Biochemist: Which surface of the target, an SRPBCC family protein, does this 66-residue minibinder cover?

The target sequence is: MKTIEYSIVIHKPVHEVFQYVEDLSKRPNWESGVVKAKVINGNNYEKGATLQVTSKIVGKKVVAEADVVEFEENQKTECVANKPFTHIITNIYEPLSNESTRLIRKGTADPDEVKKFFKFATPMVMKMMEKNLKETSETLKEQLEKKLVD

The starting binder is: DIEEEISKNKKLSDEAKSFVFRIVEAIKNKDSSEKILEAIILMIEEFDDDETEAAMRILDKYLEEQ

Backbone model:
């Protein structure tokens, strides 16, 4: 297994960061292409939930599912998605002060499965995955630090 | 001339060419890395290996030039 990671400091309390990042209705705000996300095997976003994420990519509707395998309020979430290959998405929340949080975001996958899916262009894809992790995390920081309007 | 390179590629069907054009347009419009990556994933899922290899060579070259 190989892990890519991005860490960012958000000048908000940990509970505000967790509530925004893990609010499924807010995902379209910071994950471009995402139209909606919801729990499909019950009512609660918690360990054991299955999430369905709907995106619009190049004019096409794409539906993906992920299983919530860890859910520790204000501390950690971890999900396993199976498309286009099995990968693990981990968010870790560390309070630095009453008004500041370190958000650590990780993507983990088997490098052989990634290479098999993308064929020979794997270095470009890995760079794009790292850039995506950075871009979405920076968007979260920008939106959370602007909350005065909301 | 990335559009000419796509159009002249004999390994790409018309459908694959159209898809690659849309990916290039997303790159030119500075769409997010997420959208571009997901578009590449969708292309790989929809077309056969010969077409996706040809498309990925074009895209890899284009992205290096950016």
């Amino acid at each position: 297994m190989k892990t890519i990671e991005y860490s960012i400091v958000i000048h908000k309390p940990v509970h505000e960061v967790f509530q925004y990042v893990e609010d499924l209705s807010k995902r379209p705000n910071w994950e471009s292409g995402v139209v909606k996300a919801k729990v499909i095997n019950g009512n609660n976003y918690e360990k054991g939930a299955t999430l369905q994420v709907t995106s619009k990519i190049v004019g096409k509707k794409v539906v993906a599912e992920a299983d919530v395998v860890e859910f520790e309020e204000n501390q950690k979430t971890e999900c396993v998605a199976n498309k286009p290959f099995t990968h693990i998405i981990t968010n870790i929340y560390e309070p630095l002060s009453n008004e500041s949080t370190r958000l650590i975001r990780k993507g983990t996958a088997d490098p052989d499965e990634v290479k098999k899916f993308f064929k020979f262009a794997t270095p470009m894809v890995m760079k794009m995955m790292e850039k995506n992790l950075k871009e979405t995390s920076e968007t979260l920081k920008e939106q959370l630090e602007k909350k005065l309007v909301d | 001339d990335i559009e000419e390179e796509i159009s002249k590629n004999k390994k790409l069907s018309d459908e694959a060419k159209s898809f690659v054009f849309r990916i290039v347009e997303a790159i030119k419009n500075k769409d997010s890395s997420e959208k571009i990556l997901e578009a590449i994933i969708l292309m790989i899922e929809e077309f056969d290996d010969d077409e996706t290899e040809a498309a990925m060579r074009i895209l890899d070259k284009y992205l290096e030039e950016q």

Structural biologist: It covers a hydrophobic helical patch that includes target Phe117, Phe118, Met124, Met128 and Met129, with Phe120 in an adjoining loop. The site extends to the target's strand-and-loop segment from Ile57 to Val62, and to polar residues such as Lys131, Asn132 and Glu135. Binder helices 3 and 4 make most of the contacts. All structures and outcomes here are computed predictions, with nothing measured in a lab.

Biochemist: What does Glu45Trp do to the binder?

Structural biologist: Glu45, in helix 3, lies against target Phe117. The candidate is a poorer predicted binder than the start, which remains the working design. It cannot be placed reliably on the target, so contacts offer no explanation, though tryptophan may be too bulky here.

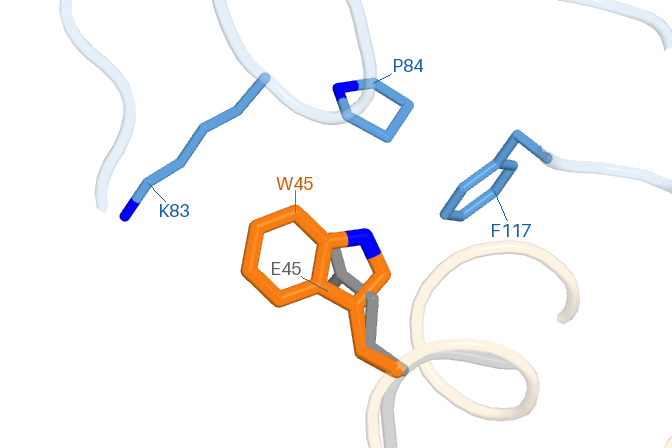
Glu45Trp is laid onto the earlier pose, with the old side chain gray, the new one orange, and target Lys83, Pro84 and Phe117 blue. Dashes in these pictures mark polar contacts in a single prediction; the text goes by what most predictions agree on, which may be fewer bonds.

Biochemist: And a smaller mutation, Ile40Val?

Structural biologist: Ile40 sits in helix 3 against target Phe118 and Met128. Valine makes a poorer predicted binder and is not kept. The binding arrangement becomes uncertain; perhaps removing a single carbon leaves this hydrophobic contact underfilled.

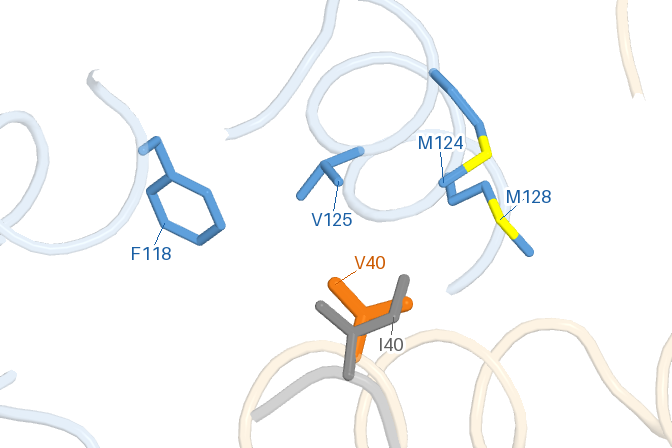
Ile40Val is shown with target Phe118, Met124, Val125 and Met128.

Biochemist: What about Leu59Met, in helix 4?

Structural biologist: Leu59 only grazes target Met124. This candidate is a poorer predicted binder, so leucine stays. No dependable pose emerges, and such a marginal contact hardly explains the result. Flexible methionine might support the binder's own fold less well.

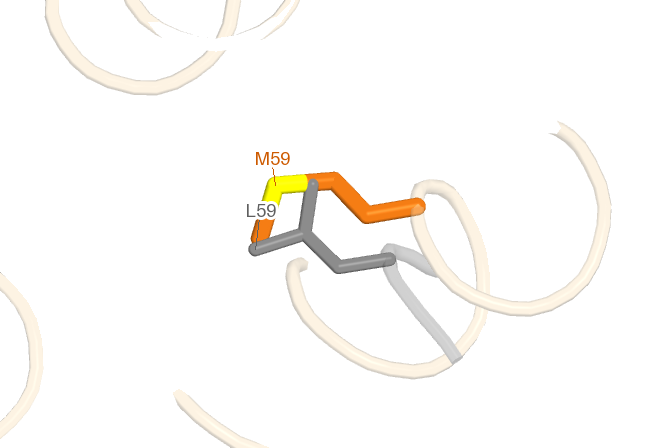
Leu59Met is shown with no target residue near enough to draw.

Biochemist: How do Leu37Phe and Arg57Gly fare together?

Structural biologist: Leu37 in helix 3 meets target Phe118 and Met129, while Arg57 in helix 4 rests on target Phe120. The pair gives a poorer predicted binder and is dropped. Its placement is unresolved. The ring could crowd the interface, or glycine could remove a contact and loosen the helix, but neither mutation can be singled out.

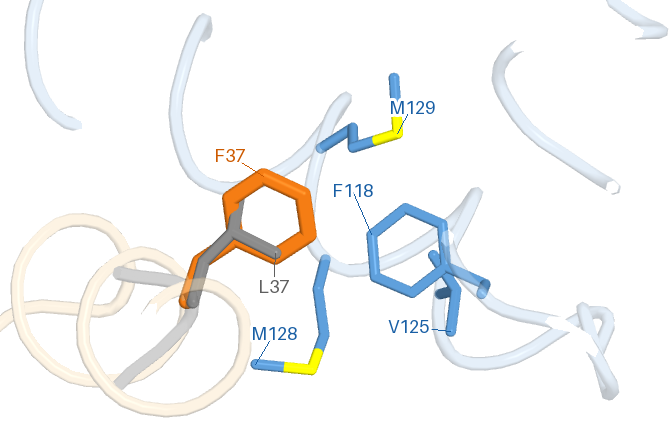
Leu37Phe is shown with target Phe118, Val125, Met128 and Met129.

Biochemist: And Lys35Arg with Ile44Leu?

Structural biologist: Both are in helix 3, where Lys35 touches target Ser32 and Ile44 touches target Phe117 and Phe118. The result is a poorer predicted binder, leaving the working design unchanged. There is no trustworthy pose to inspect. Charge and hydrophobicity are conserved, so shape may matter at one or both positions.

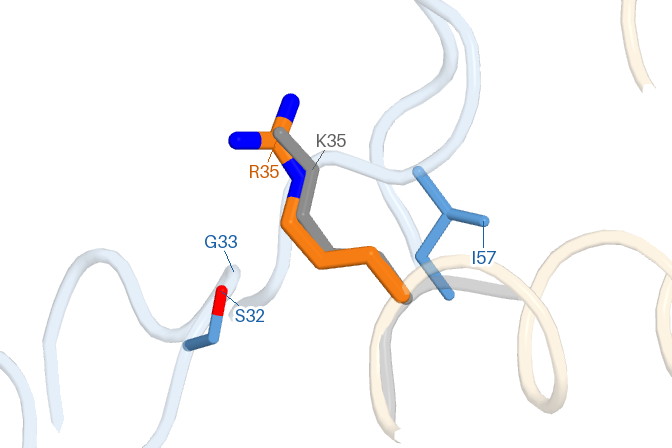
Lys35Arg is shown with target Ser32, Gly33 and Ile57.

Biochemist: What happens with Ser32Gln?

Structural biologist: The binder's Ser32, in the loop before helix 3, hydrogen-bonds to the target's Ser32. The candidate is a comparable predicted binder and is not adopted. Glutamine only brushes target Lys131 and Glu135, and the pose shifts. New hydrogen bonds join the binder's Asp31 backbone to target Lys131 and binder Ser33 to target Asn132. Meanwhile binder Phe19 and Arg22 leave target Val58, so gains and losses may cancel.

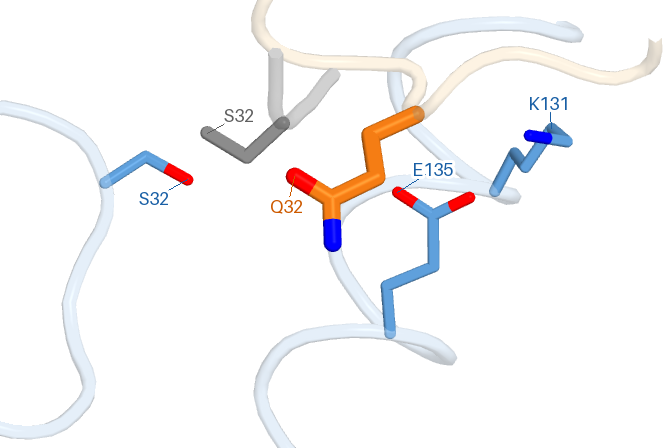
Binder Ser32Gln is shown with target Ser32, Lys131 and Glu135.

Biochemist: What does Asp49Asn change?

Structural biologist: Asp49, in helix 4, forms a salt bridge with target Lys119. With asparagine the design is a poorer predicted binder, so aspartate remains. The candidate has no well-defined position on the target. Since asparagine is similar in size but neutral, losing the charge pair is a plausible cause.

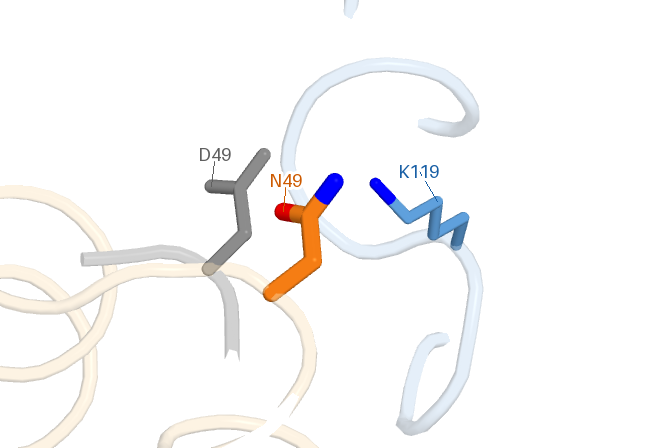
Asp49Asn is shown with target Lys119.

Biochemist: And Asp60Leu, further along that helix?

Structural biologist: Asp60 lies against target Met124. This candidate is a better predicted binder and becomes the working design. Leucine contacts target Pro123 as well as Met124, and probably suits these nonpolar neighbors better than a carboxylate, which is costly to shield from water. The pose shifts too: binder Ser33 gains hydrogen bonds to target Asn132 and binder Leu37 reaches target Val125, while binder Phe19 and Arg22 come away from target Val58.

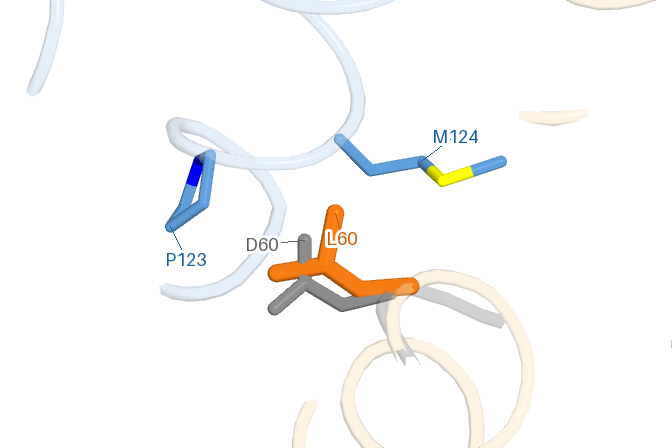
Asp60Leu is shown with target Pro123 and Met124, the old binder laid onto the new pose.

Biochemist: On that background, what does Leu59Phe do?

Structural biologist: Leu59 now rests against target Met124. Phenylalanine yields a poorer predicted binder and is discarded. The ring finds no consistent target contact, and the binder moves. Its Arg22 gains a hydrogen bond to the backbone of target Val58, but its Ser33 loses those to target Asn132. Like methionine earlier, the ring may disturb how the binder's helices fit together.

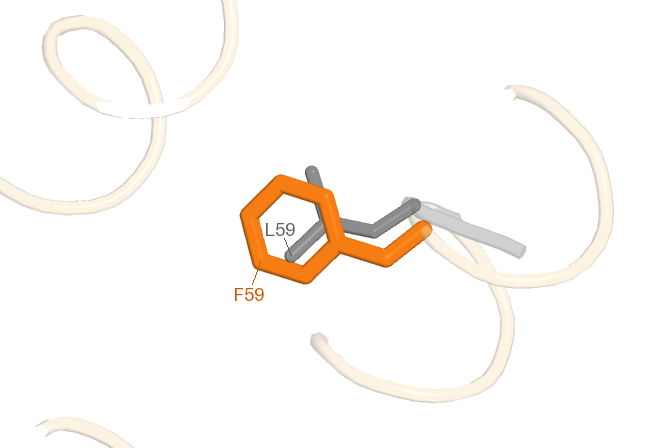
Leu59Phe is shown with the old binder laid onto the new pose and no target residue near enough to draw.

Biochemist: What about Leu37Ser?

Structural biologist: In the working design, Leu37 nestles against target Val125 and Met128. Serine makes a much poorer predicted binder, so leucine is retained. The complex cannot be modelled with confidence. A small polar side chain presumably leaves that hydrophobic surface uncovered.

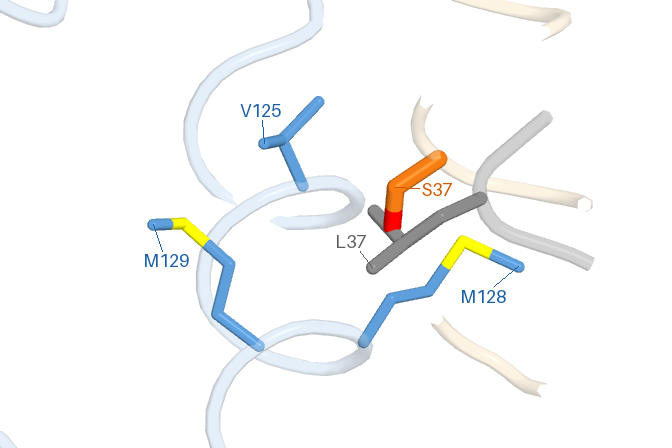
Leu37Ser is shown with target Val125, Met128 and Met129.

Biochemist: How does Asp31Glu combined with Ser33Ala turn out?

Structural biologist: Asp31 is a loop residue without a stable target contact. Ser33, at the start of helix 3, touches target Lys131 and hydrogen-bonds to target Asn132 and Glu135. Together the mutations give a better predicted binder, and both are carried forward. Glu31 still has no regular partner. Ala33 stays against target Lys131 and Asn132, keeping only the backbone hydrogen bond to Glu135, and binder Ile41 gains contact with target Val58. Alanine's preference for helices may help, but the two effects cannot be separated.

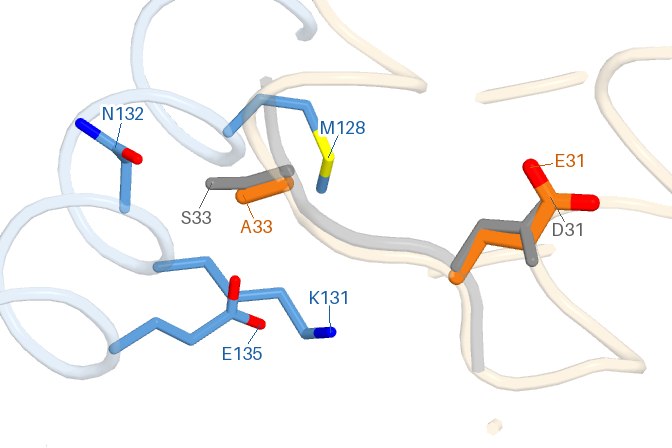
Ser33Ala and Asp31Glu are shown with target Met128, Lys131, Asn132 and Glu135.

Biochemist: And Leu37Met with Ile44Thr?

Structural biologist: Leu37 contacts target Val125, Met128 and Met129, and Ile44 contacts target Phe118 and Ala121. This is a far poorer predicted binder, and neither mutation is kept. Methionine holds on to target Val125 and Met128 but not Met129, while threonine makes no lasting contact. Thinner hydrophobic packing is the likely cause, though either mutation or both could be responsible.

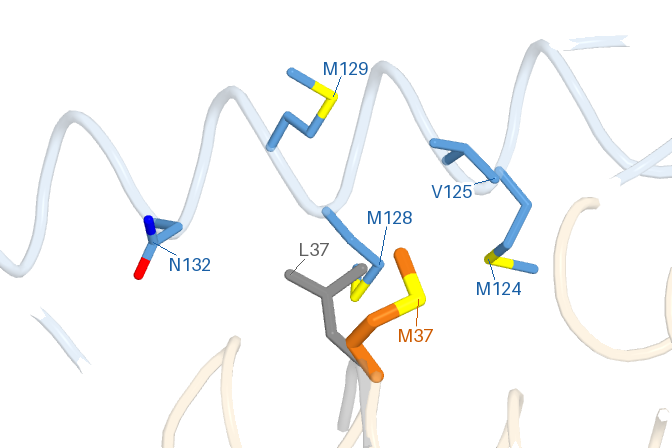
Leu37Met is shown with target Met124, Val125, Met128, Met129 and Asn132.

Biochemist: What comes of Glu34Gly?

Structural biologist: Glu34, early in helix 3, touches target Ser32 and hydrogen-bonds to the backbone of target Gly33. The glycine candidate is a better predicted binder and takes over as the working design. Glycine only skims target Ser32 and Asn132, and the pose changes. Binder Phe19 returns to target Val58 and Lys60, and binder Arg22 hydrogen-bonds to that valine's backbone, although binder Glu38 loses target Val58 and binder Leu37 loses target Met128. Removing the side chain may let the binder settle differently. It may also ease repulsion, since Glu34 lies near target Glu31 in the starting pose.

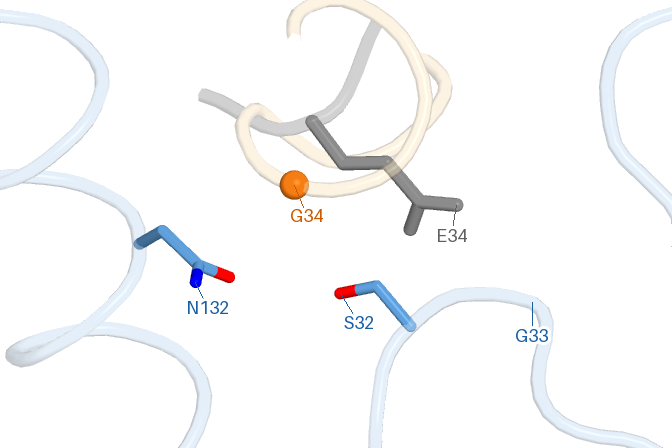
Glu34Gly is shown with target Ser32, Gly33 and Asn132.

Biochemist: What about Ala26Ile together with Leu42Tyr?

Structural biologist: Ala26 in helix 2 has no persistent target contact, while Leu42 in helix 3 sits against target Ile57 and Val62. The combination is a poorer predicted binder and is set aside. Ile26 scarcely reaches target Val58, and Tyr42 meets target Lys60 and Val62, giving up Ile57. Binder Phe19 loses target Lys60, and binder Lys35 loses target Ser32 and Gly33. The ring may fit awkwardly, but isoleucine could contribute too.

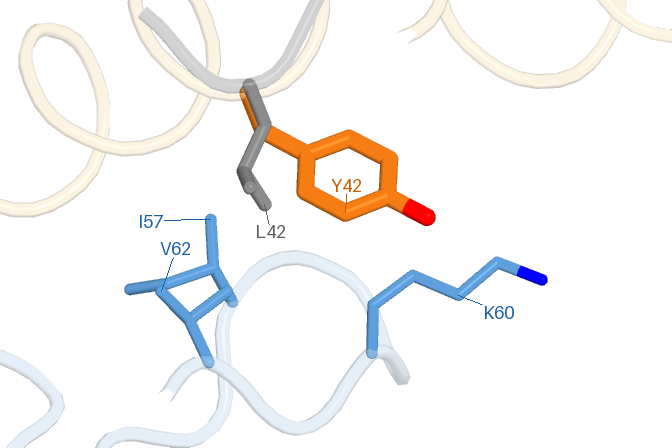
Leu42Tyr is shown with target Ile57, Lys60 and Val62.

Biochemist: How does Glu38Gln compare?

Structural biologist: Glu38, in helix 3, leans on target Ile57. The candidate is about as good a predicted binder, and the working design keeps glutamate. Glutamine makes the same contact, suggesting that the side chain's length matters more here than its charge.

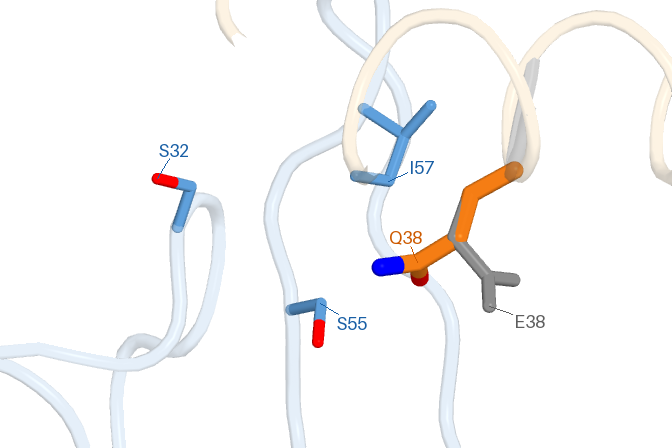
Glu38Gln is shown with target Ser32, Ser55 and Ile57.

Biochemist: And reversing a charge with Glu53Lys?

Structural biologist: Glu53, in helix 4, lies along target Phe120. Lysine gives neither a clearly better nor a clearly poorer predicted binder and is not taken up. It touches the same ring, probably because either side chain can offer its methylene groups.

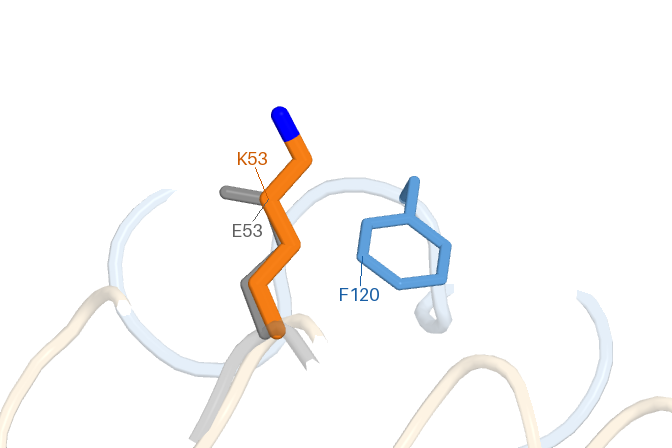
Glu53Lys is shown with target Phe120.

Biochemist: What does Ile41Phe do?

Structural biologist: Ile41, in the middle of helix 3, fits against target Pro84, Phe117 and Phe118. The mutation produces a much poorer predicted binder, so isoleucine stays. Phenylalanine keeps those partners and adds target Met129. However, binder Leu37 trades target Phe118 and Val125 for Met128, and binder Met56 loses target Ala121. The larger ring seems to gain its contact at the expense of its neighbors' fit.

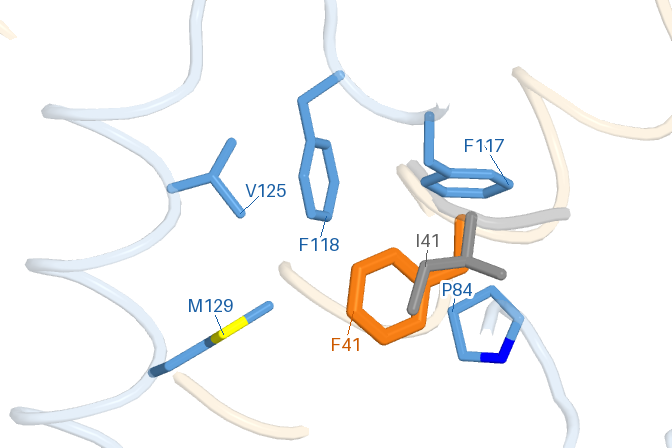
Ile41Phe is shown with target Pro84, Phe117, Phe118, Val125 and Met129.

Biochemist: And Leu37Asp?

Structural biologist: Leu37 here lies among target Phe118, Val125 and Met129. The aspartate candidate is a far poorer predicted binder and is dropped. No reliable arrangement is found. Burying a charge among nonpolar groups is probably costly, and, like serine, aspartate cannot replace leucine's hydrophobic surface.

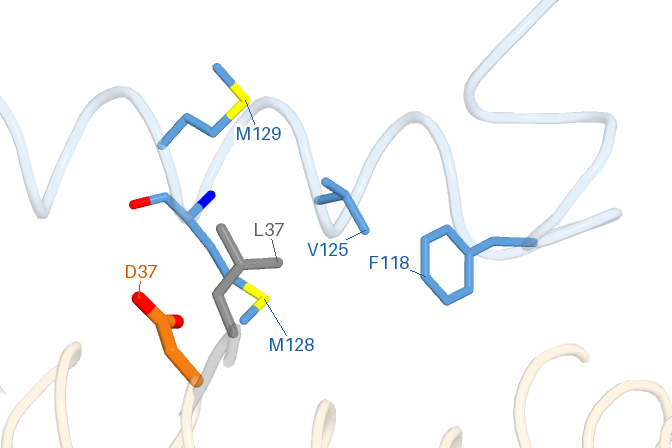
Leu37Asp is shown with target Phe118, Val125, Met128 and Met129.

Biochemist: What happens with Leu42Phe?

Structural biologist: Leu42 touches target Ile57 and Val62. Phenylalanine makes a poorer predicted binder, and the working design stands. Like tyrosine, it exchanges target Ile57 for Lys60, and binder Lys35 again loses target Ser32 and Gly33. Binder Leu37 also loses target Phe118. With only this mutation present, the case that an aromatic ring fits less well here is stronger.

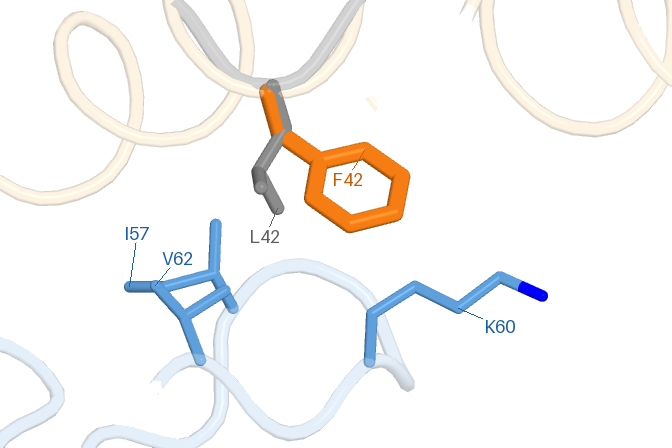
Leu42Phe is shown with target Ile57, Lys60 and Val62.

Biochemist: Which design is best overall?

Structural biologist: The one carrying Asp31Glu, Ser33Ala, Glu34Gly and Asp60Leu. It is a far better predicted binder than the start, with a confidently modelled interface.

Its sequence is: DIEEEISKNKKLSDEAKSFVFRIVEAIKNKESAGKILEAIILMIEEFDDDETEAAMRILLKYLEEQ

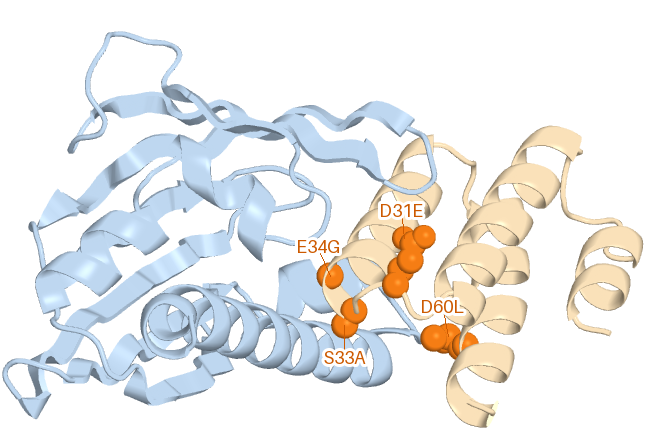
The whole final complex is shown with the target pale blue, the binder pale orange and the side chains that differ from the start as orange spheres.

Biochemist: So what does this target want from a binder?

Structural biologist: The predictions favor a closely fitted aliphatic face on helix 3. Binder Leu37, Ile40, Ile41 and Ile44 cover the patch formed by target Phe117, Phe118, Val125, Met128 and Met129, while binder Leu42 meets target Ile57 and Val62. On helix 4 they favor a negative charge at position 49, opposite target Lys119, and leucine at 60, which ends up against target Phe120, Ala121 and Met124. Near the start of helix 3 they favor glycine at 34, and alanine at 33 when paired with glutamate at 31. Binder Phe19 and Arg22 on target Val58, and the salt bridge from binder Glu46 to target Lys60, also form part of the interface, though no mutation tests them.

The predictions tolerate glutamine at binder position 38 and lysine at 53. They argue against small polar or charged residues at 37, shortening 40, neutralizing 49, replacing leucine at 59 with methionine or phenylalanine, and aromatic rings at 41, 42 or 45. On this surface they favor hydrophobic side chains of matching size and shape over added bulk.